# Replacements in a nanobody against a Lachnospiraceae protein

The target is a peptide maturation system acyl carrier-related protein from Lachnospiraceae.

Target sequence: MEKEAIEKWIEEYIENTIHITVDKKISLLDPRNGMLPRDLLQLYFAVESYFGIKFEERNVIDERFDYLCNMVDAIQEKLKKIRTEINTYE

Starting nanobody, numbered sequentially along the chain: QVQLVEYGGGSVQAGGYLRLSCVASGSIYRIVVMGWYRQAPGKERELVASIDMFLRTDYADSVKGRFTISRDNAKNTVYLQMNSLKPEDTAVYYCAARVGGPVYKTYWGQGTQVTVSS

Folding the sequences together gives this model.
Amino acid sequence: MEKEAIEKWIEEYIENTIHITVDKKISLLDPRNGMLPRDLLQLYFAVESYFGIKFEERNVIDERFDYLCNMVDAIQEKLKKIRTEINTYE
Amino acid sequence: QVQLVEYGGGSVQAGGYLRLSCVASGSIYRIVVMGWYRQAPGKERELVASIDMFLRTDYADSVKGRFTISRDNAKNTVYLQMNSLKPEDTAVYYCAARVGGPVYKTYWGQGTQVTVSS
């Protein structure tokens, strides 16, 4: 399933690059998860690069990336938009 | 740089079939979405079909049930099987690819003519 593949990639990135084991039931924004703000930014940019997506210019990321499942849903939404609107001229 | 080359265009009678292919080459980090667009004379370019890295697809309503897109990631190739062709499918068909990485870019092929005569 696409969502499972996206989720696995994110979990592996966090584990292998940020060196934190993710508990899906804890918010990515919760300090007890052990992620620093710079780690969250690194994850954000890695997701954009790997999935070839660009999130909206407004900074609503906190509400979309509060839990792993919400980040996965946001990625899936952007991939769907690209499939229907690849129309970036040049 | 990524280069896209289309193959398989041509002329066919209504009710016939054609298979298009598009091969991507060059500095390919990750092809996130590949697809086919078409442009008929006097009309804007429109999406025909697209397929992403997870093999999820989208089709224009006018081609659903008649066209099938598929992708071979090992060969960086996308295919469009066009069945039950109609004169209104006549257009130049363009391959497009969205590539991921530090620089997000969409690449376009040169186009291949498809002509369906009644």

All structures and binding effects here are predictions from modelled interfaces, not measurements.

## Round 1

The binder's R30, in CDR1, rests against target Y50. What does R30M do?

Prediction: A large predicted loss, so the starting design remains the baseline. The model cannot place the variant reliably. Methionine keeps a long side chain but lacks arginine's charge and hydrogen-bond donors, which may matter here.

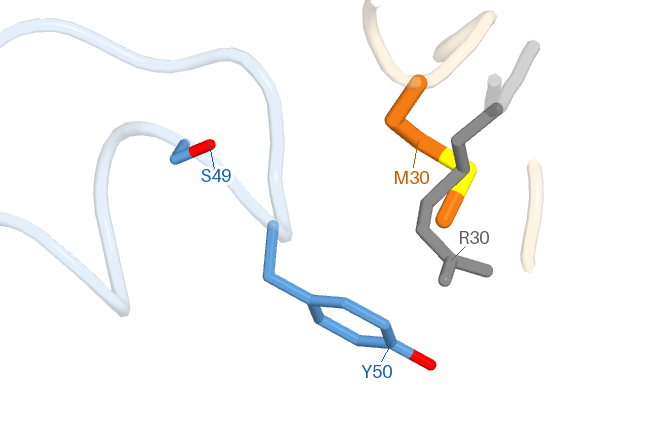
R30M beside target S49 and Y50, with the old side chain in gray, the new one in orange and target residues in blue. Each close-up shows one of several predicted models, with close polar atoms joined by dashes; the text goes by what most predictions agree on, which may be fewer bonds.

## Round 2

V32 in CDR1 touches target F51, and R98 in CDR3 lies against target I82 and I86. How does V32I + R98V fare?

Prediction: It underperforms badly in silico and is dropped. No dependable binding arrangement emerges. Valine may be too short to reach the isoleucines, though added bulk at 32 could also be responsible.

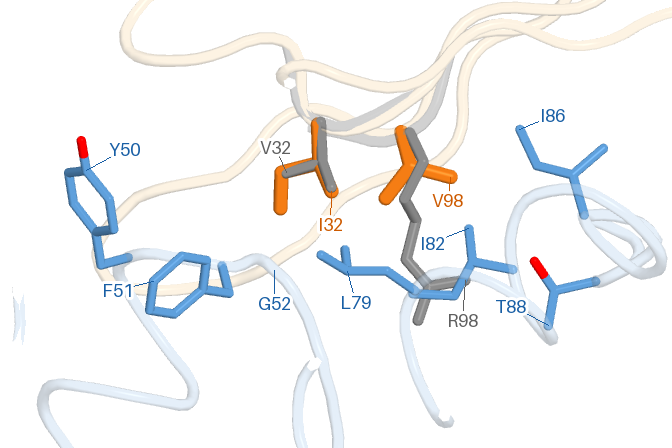
V32I + R98V, laid onto the baseline pose, near target F51, I82 and I86.

## Round 3

V103 in CDR3 makes no consistent contact with the target. Does V103Y matter?

Prediction: The variant outperforms the starting design in silico and becomes the baseline. The tyrosine has no consistent target partner either, so the contacts do not explain the gain.

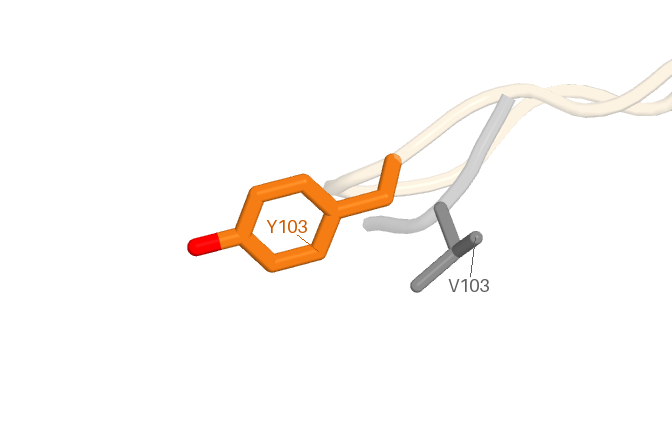
V103Y, with no target residue close enough to be drawn.

## Round 4

T106 in CDR3 hydrogen-bonds to the backbone of target I86 and to target N87, which it also rests against. What follows from T106G?

Prediction: The design is less likely to bind, by the model, and the baseline stands. Glycine only grazes N87, and binder R98 loses a hydrogen bond to the backbone of target G52. In this pose, new contacts elsewhere apparently do not make up for the lost bonds.

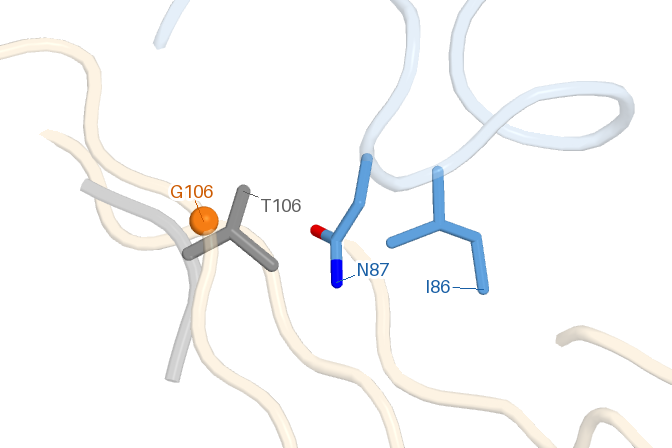
T106G beside target I86 and N87.

## Round 5

In CDR2, M53 touches target Y50 and F51, while R56 forms a salt bridge with target E2 and lies against the like-charged target R83. T106 still bonds to target I86 and N87. What is the effect of M53Q + R56V + T106G?

Prediction: A predicted gain, and all three replacements enter the baseline. The pose shifts. Q53 hydrogen-bonds to the backbone of target F51, V56 keeps the R83 contact, G106 grazes N87, and binder F54 reaches target M1.

Removing a positive charge beside R83 may outweigh losing the salt bridge. Since T106G alone gives a predicted loss, the benefit probably involves the CDR2 replacements, but neither is tested alone.

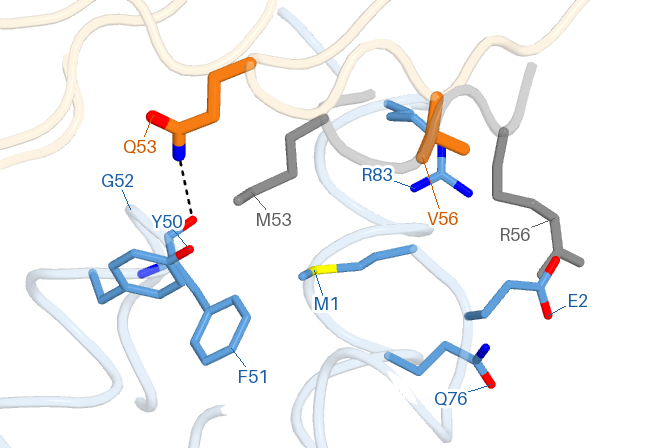
M53Q and R56V near target E2, Y50, F51 and R83.

## Round 6

G35, at the end of CDR1, sits just within reach of target I86. What happens with G35E?

Prediction: It is predicted to be very harmful and is not kept. The model finds no convincing complex. Glutamate probably crowds the space beside I86 and puts a charge against a hydrophobic side chain.

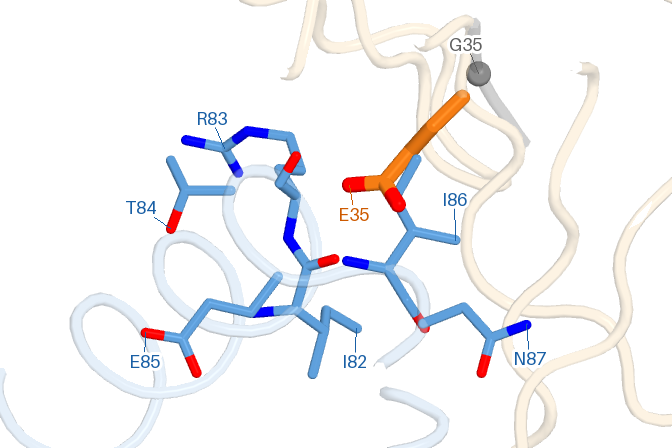
G35E, laid onto the baseline pose, near target I86 and its neighbours.

## Round 7

Y29 in CDR1 has no regular target partner, and G106 skims target N87. How does Y29F + G106T compare with the baseline?

Prediction: It is much less likely to bind, by the model, and is discarded. F29 also lacks a partner. T106 regains its hydrogen bond to the backbone of target I86, but binder R30 and Y107 lose bonds to target S49 and N87. Threonine may suit the shifted pose less well than the earlier one, although Y29F could contribute.

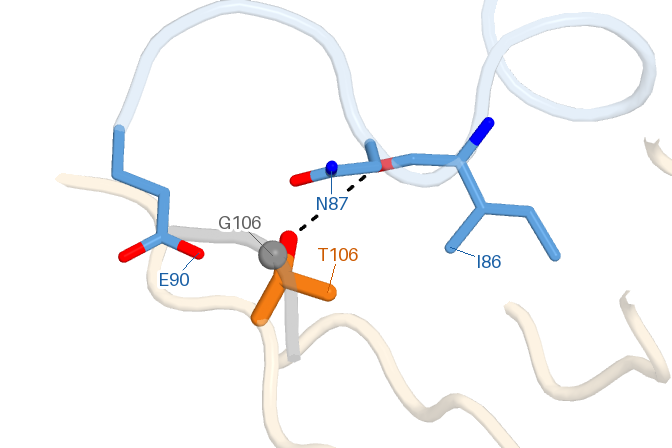
G106T near target I86, N87 and E90.

## Round 8

R30 now hydrogen-bonds to the backbone of target S49. In CDR3, A96 rests on target I86 and A97 brushes it. What does R30W + A96D + A97E bring?

Prediction: A large predicted loss, leaving the baseline unchanged. The variant has no reliable placement. Two acidic side chains beside hydrophobic I86 are a plausible cause, as is the loss of arginine at 30.

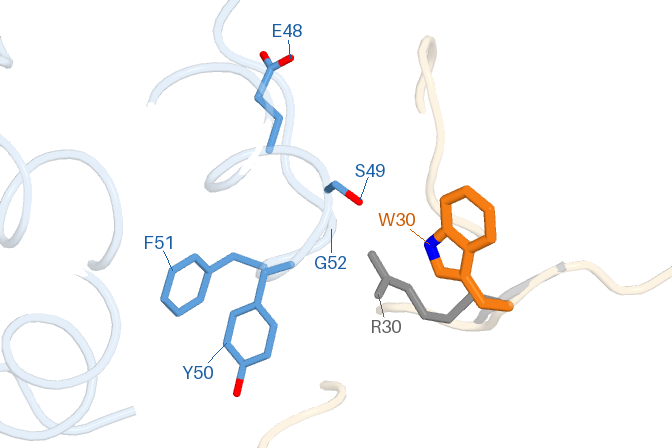
R30W, laid onto the baseline pose, near target E48, S49 and Y50.

## Round 9

R98 lies against target I86 and hydrogen-bonds to its backbone, while Y103 has no lasting target contact. What comes of R98P + Y103F?

Prediction: The pair is predicted to be very harmful and is set aside. The binding geometry becomes uncertain. Proline cannot donate a hydrogen bond and may distort CDR3, making it the likelier cause, though it is not tested alone.

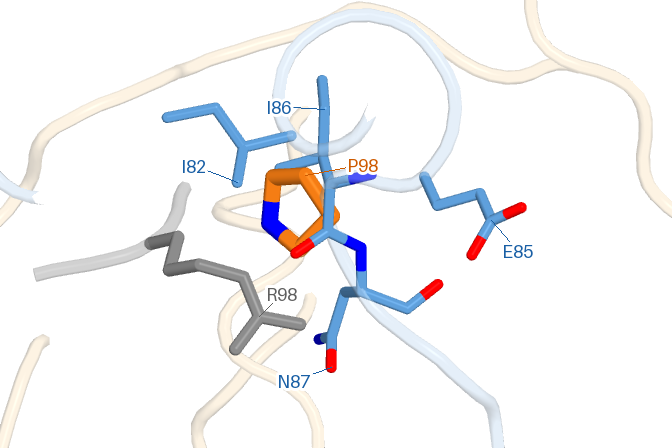
R98P, laid onto the baseline pose, near target I82, E85 and I86.

## Round 10

R30 bonds to the backbone of target S49, and R98 to that of target I86. D58 in CDR2 forms a salt bridge with target R83. How does R30K + D58S + R98L perform?

Prediction: It underperforms by a wide margin in silico, and the baseline holds. The binder adopts a different pose, with L98 against target L40, L41 and Y44, S58 against target R38, and K30 without a regular partner. Changing these polar anchors together probably leaves too little to hold the original site.

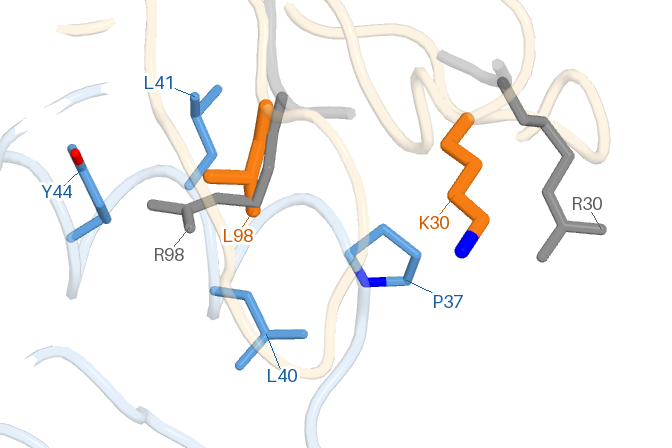
R30K and R98L, with the old binder laid onto the new pose, near target L40, L41 and Y44.

## Round 11

In CDR2, S50 hydrogen-bonds to the backbone of target R83 and touches R83 and I86, while F54 lies against target M1, Y50 and F51. Y107 in CDR3 bonds through its backbone to target N87. What does S50G + F54L + Y107W do?

Prediction: The variant is far less likely to bind, by the model, and is dropped. G50 only brushes its former partners, L54 meets target I6 instead of the aromatic pair, and W107 keeps the backbone bond. The missing serine hydroxyl and phenylalanine ring are both plausible causes.

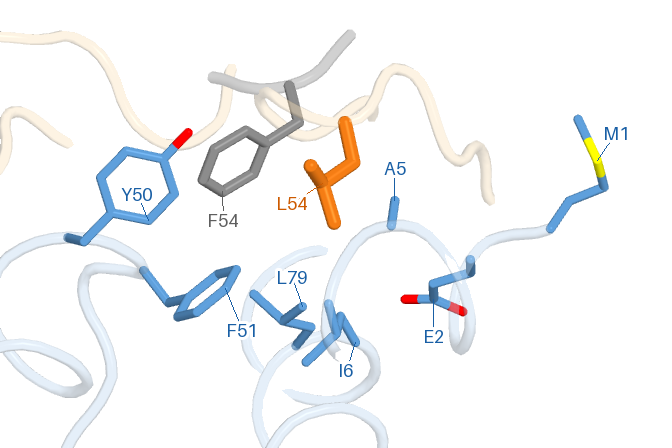
F54L near target M1, I6, Y50 and F51.

## Round 12

In CDR2, V56 rests against target R83 and T57 grazes it, while G106 in CDR3 skims target N87. How does V56E + T57P + G106T fare?

Prediction: The model gives a large predicted loss, so none is carried forward. E56 still touches R83 and bonds to the backbone of target M1, but sits near the like-charged target E2. P57 hardly meets R83, and T106 has no consistent contact.

Binder Y37, A96 and R98 all lose interactions with target I86. That loosening, or repulsion from E2, may explain the result.

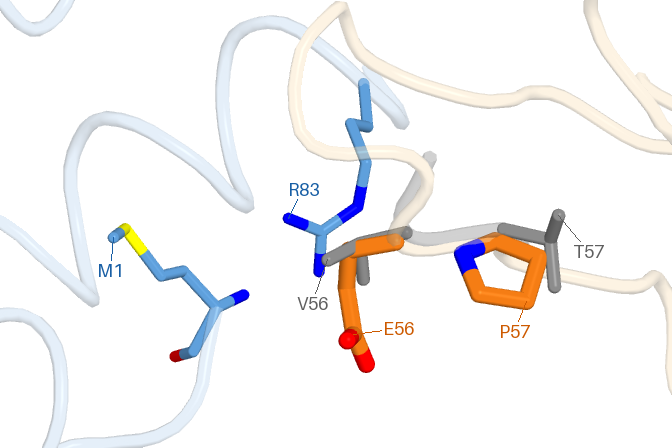
V56E and T57P near target M1 and R83.

## Round 13

D52 in CDR2 lies against target R83 and forms a salt bridge with it. What is the effect of D52L?

Prediction: It is predicted to be very harmful, and aspartate stays. The model cannot settle on a complex. Leucine has a similar shape but no charge, which suggests that the pairing with R83 is what counts.

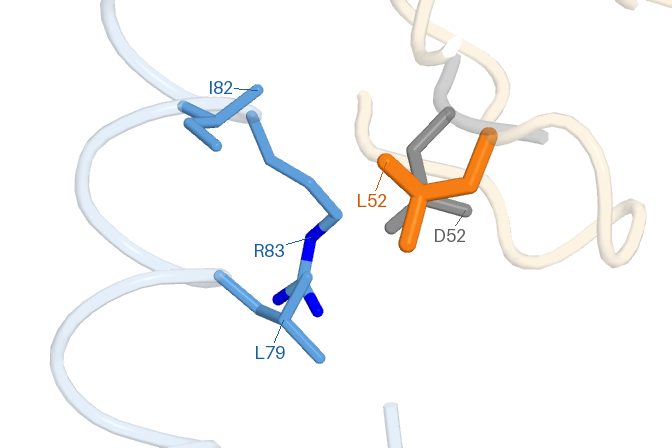
D52L near target L79, I82 and R83.

## Round 14

V32 now touches target G52, and L55 in CDR2 has no regular target partner. What happens with V32S + L55G?

Prediction: The pair outperforms the baseline in silico, and both replacements are carried forward. Neither new residue contacts the target consistently. Elsewhere, binder R30 gains a hydrogen bond to the backbone of target Y50, V33 meets target I82 and D58 meets target T84, while some contacts disappear, including Q53's bond to target F51.

Smaller residues may let the loops settle differently, but the contacts give no clear explanation.

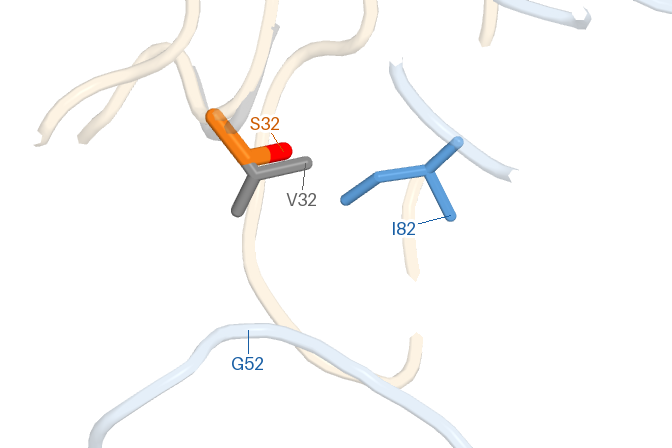
V32S near target G52 and I82.

## Round 15

D58 now forms salt bridges with target K80 and R83 and touches target T84. What does D58Q do?

Prediction: Binding becomes much less likely, by the model, so D58 is retained. Glutamine keeps only the T84 contact, and binder S50, V56 and R98 also lose interactions. A neutral amide apparently cannot stand in for a carboxylate at this positive patch.

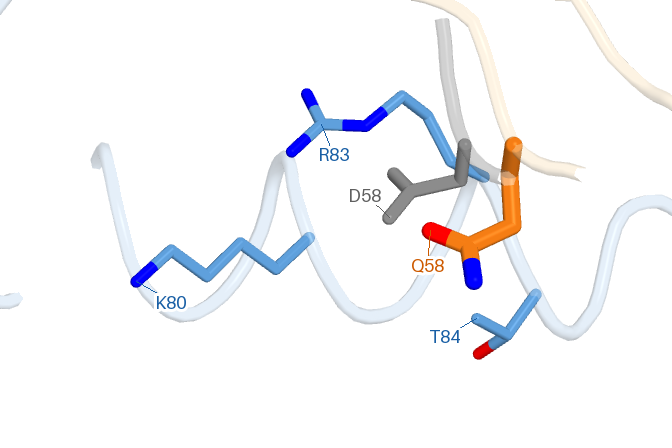
D58Q near target K80, R83 and T84.

## Round 16

G106 makes only glancing contact with target N87. How does G106L compare?

Prediction: It underperforms heavily in silico and is not adopted. Leucine rests against target I86, but the pose shifts. Binder V33 loses I86, and binder Y37 trades its hydrogen bond to the I86 backbone for one to target E85. The bulky side chain probably displaces existing partners of I86.

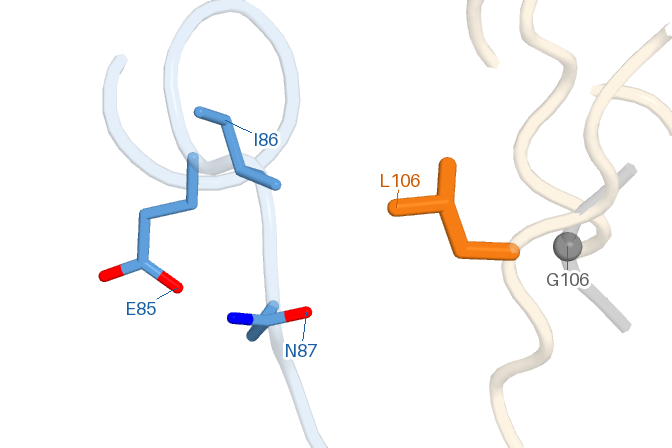
G106L near target E85, I86 and N87.

## Round 17

F54 lies against target M1, Y50 and F51, and D58 pairs with target K80 and R83. Y103 now touches and hydrogen-bonds to target K54. What follows from F54I + D58K + Y103N?

Prediction: A large predicted loss, and the baseline stays. No trustworthy pose is found. Lysine at 58 would face positive charges, which fits the D58Q result, but losing either aromatic ring may add to the effect.

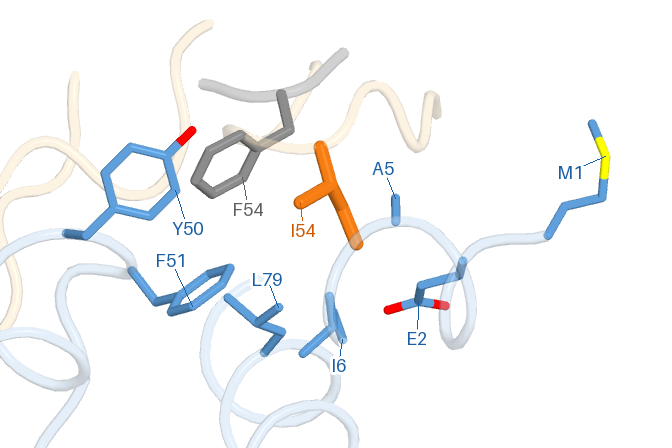
F54I near target M1, Y50 and F51.

## Round 18

G35 lightly touches target I86, and D52 forms its salt bridge with target R83. How does G35S + D52S perform?

Prediction: The combination is predicted to be very harmful and is discarded. The model has no firm placement for it. As with D52L, the charge facing R83 is gone, and even a small side chain at 35 may crowd I86. The two effects cannot be separated.

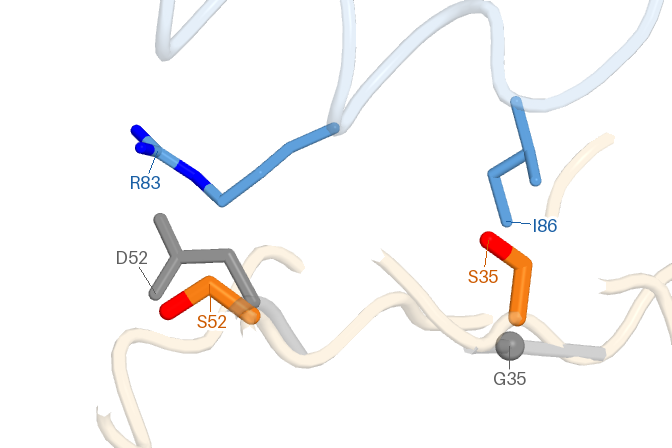
G35S + D52S, laid onto the baseline pose, near target R83 and I86.

## Round 19

S50 hydrogen-bonds to the backbone of target R83 and touches both R83 and I86. What does S50V do?

Prediction: The design is far less likely to bind, by the model, and serine stays. Valine touches R83 but loses the hydrogen bond and the I86 contact. Binder L47 also loses I86, and R98 loses its bonds to the backbone of target E85 and I86. The site seems to suit a small side chain with a hydroxyl.

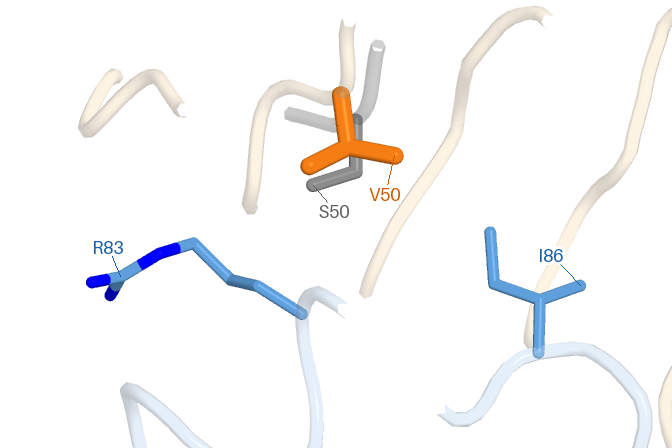
S50V beside target R83 and I86.

## The resulting design

The best design overall comes from round 14 and carries V32S + M53Q + L55G + R56V + V103Y + T106G. It shows a large predicted gain over the start, with a confidently modelled interface.

Final sequence: QVQLVEYGGGSVQAGGYLRLSCVASGSIYRISVMGWYRQAPGKERELVASIDQFGVTDYADSVKGRFTISRDNAKNTVYLQMNSLKPEDTAVYYCAARVGGPYYKGYWGQGTQVTVSS

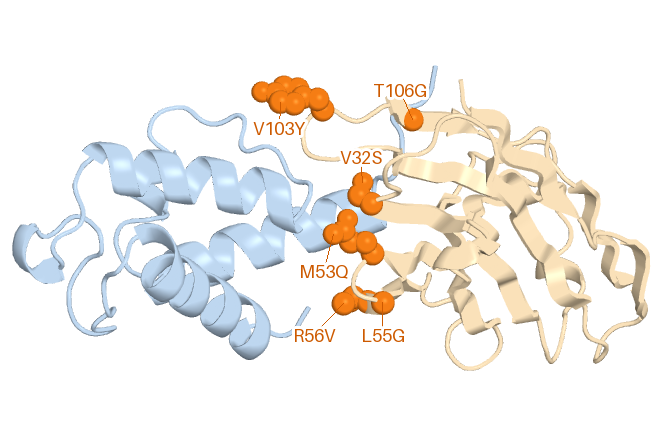
The final complex, with the target in pale blue, the binder in pale orange and side chains that differ from the start as orange spheres.

## What the target wants

At target K80 and R83, the predictions favor acidic partners. Binder D52 pairs with R83 and D58 with both, and neutralizing either alone gives a large predicted loss. A small hydroxyl-bearing residue at binder 50 bonds to the R83 backbone. Uncharged valine at 56 may suit its place between target R83 and E2, though it is never tested alone.

Around target I86, the model favors a close fit from binder V33, Y37, L47 and A96, with Y37 and R98 hydrogen-bonding to the target backbone. Glycine is favored at 35. At 106 it suits the final pose better than leucine, although threonine does better than glycine before the CDR2 replacements.

Toward the target's E48 to K54 stretch, the favored design uses R30 to bond to the backbone of S49 and Y50, aromatic F54 against Y50, F51 and nearby M1, and P102 and Y103 against K54. The evidence for keeping F54 and R98 comes only from combined replacements.

The predictions argue against removing the acidic pair or the arginine at 30, adding charge or bulk beside target I86, and making a new contact at the expense of established ones.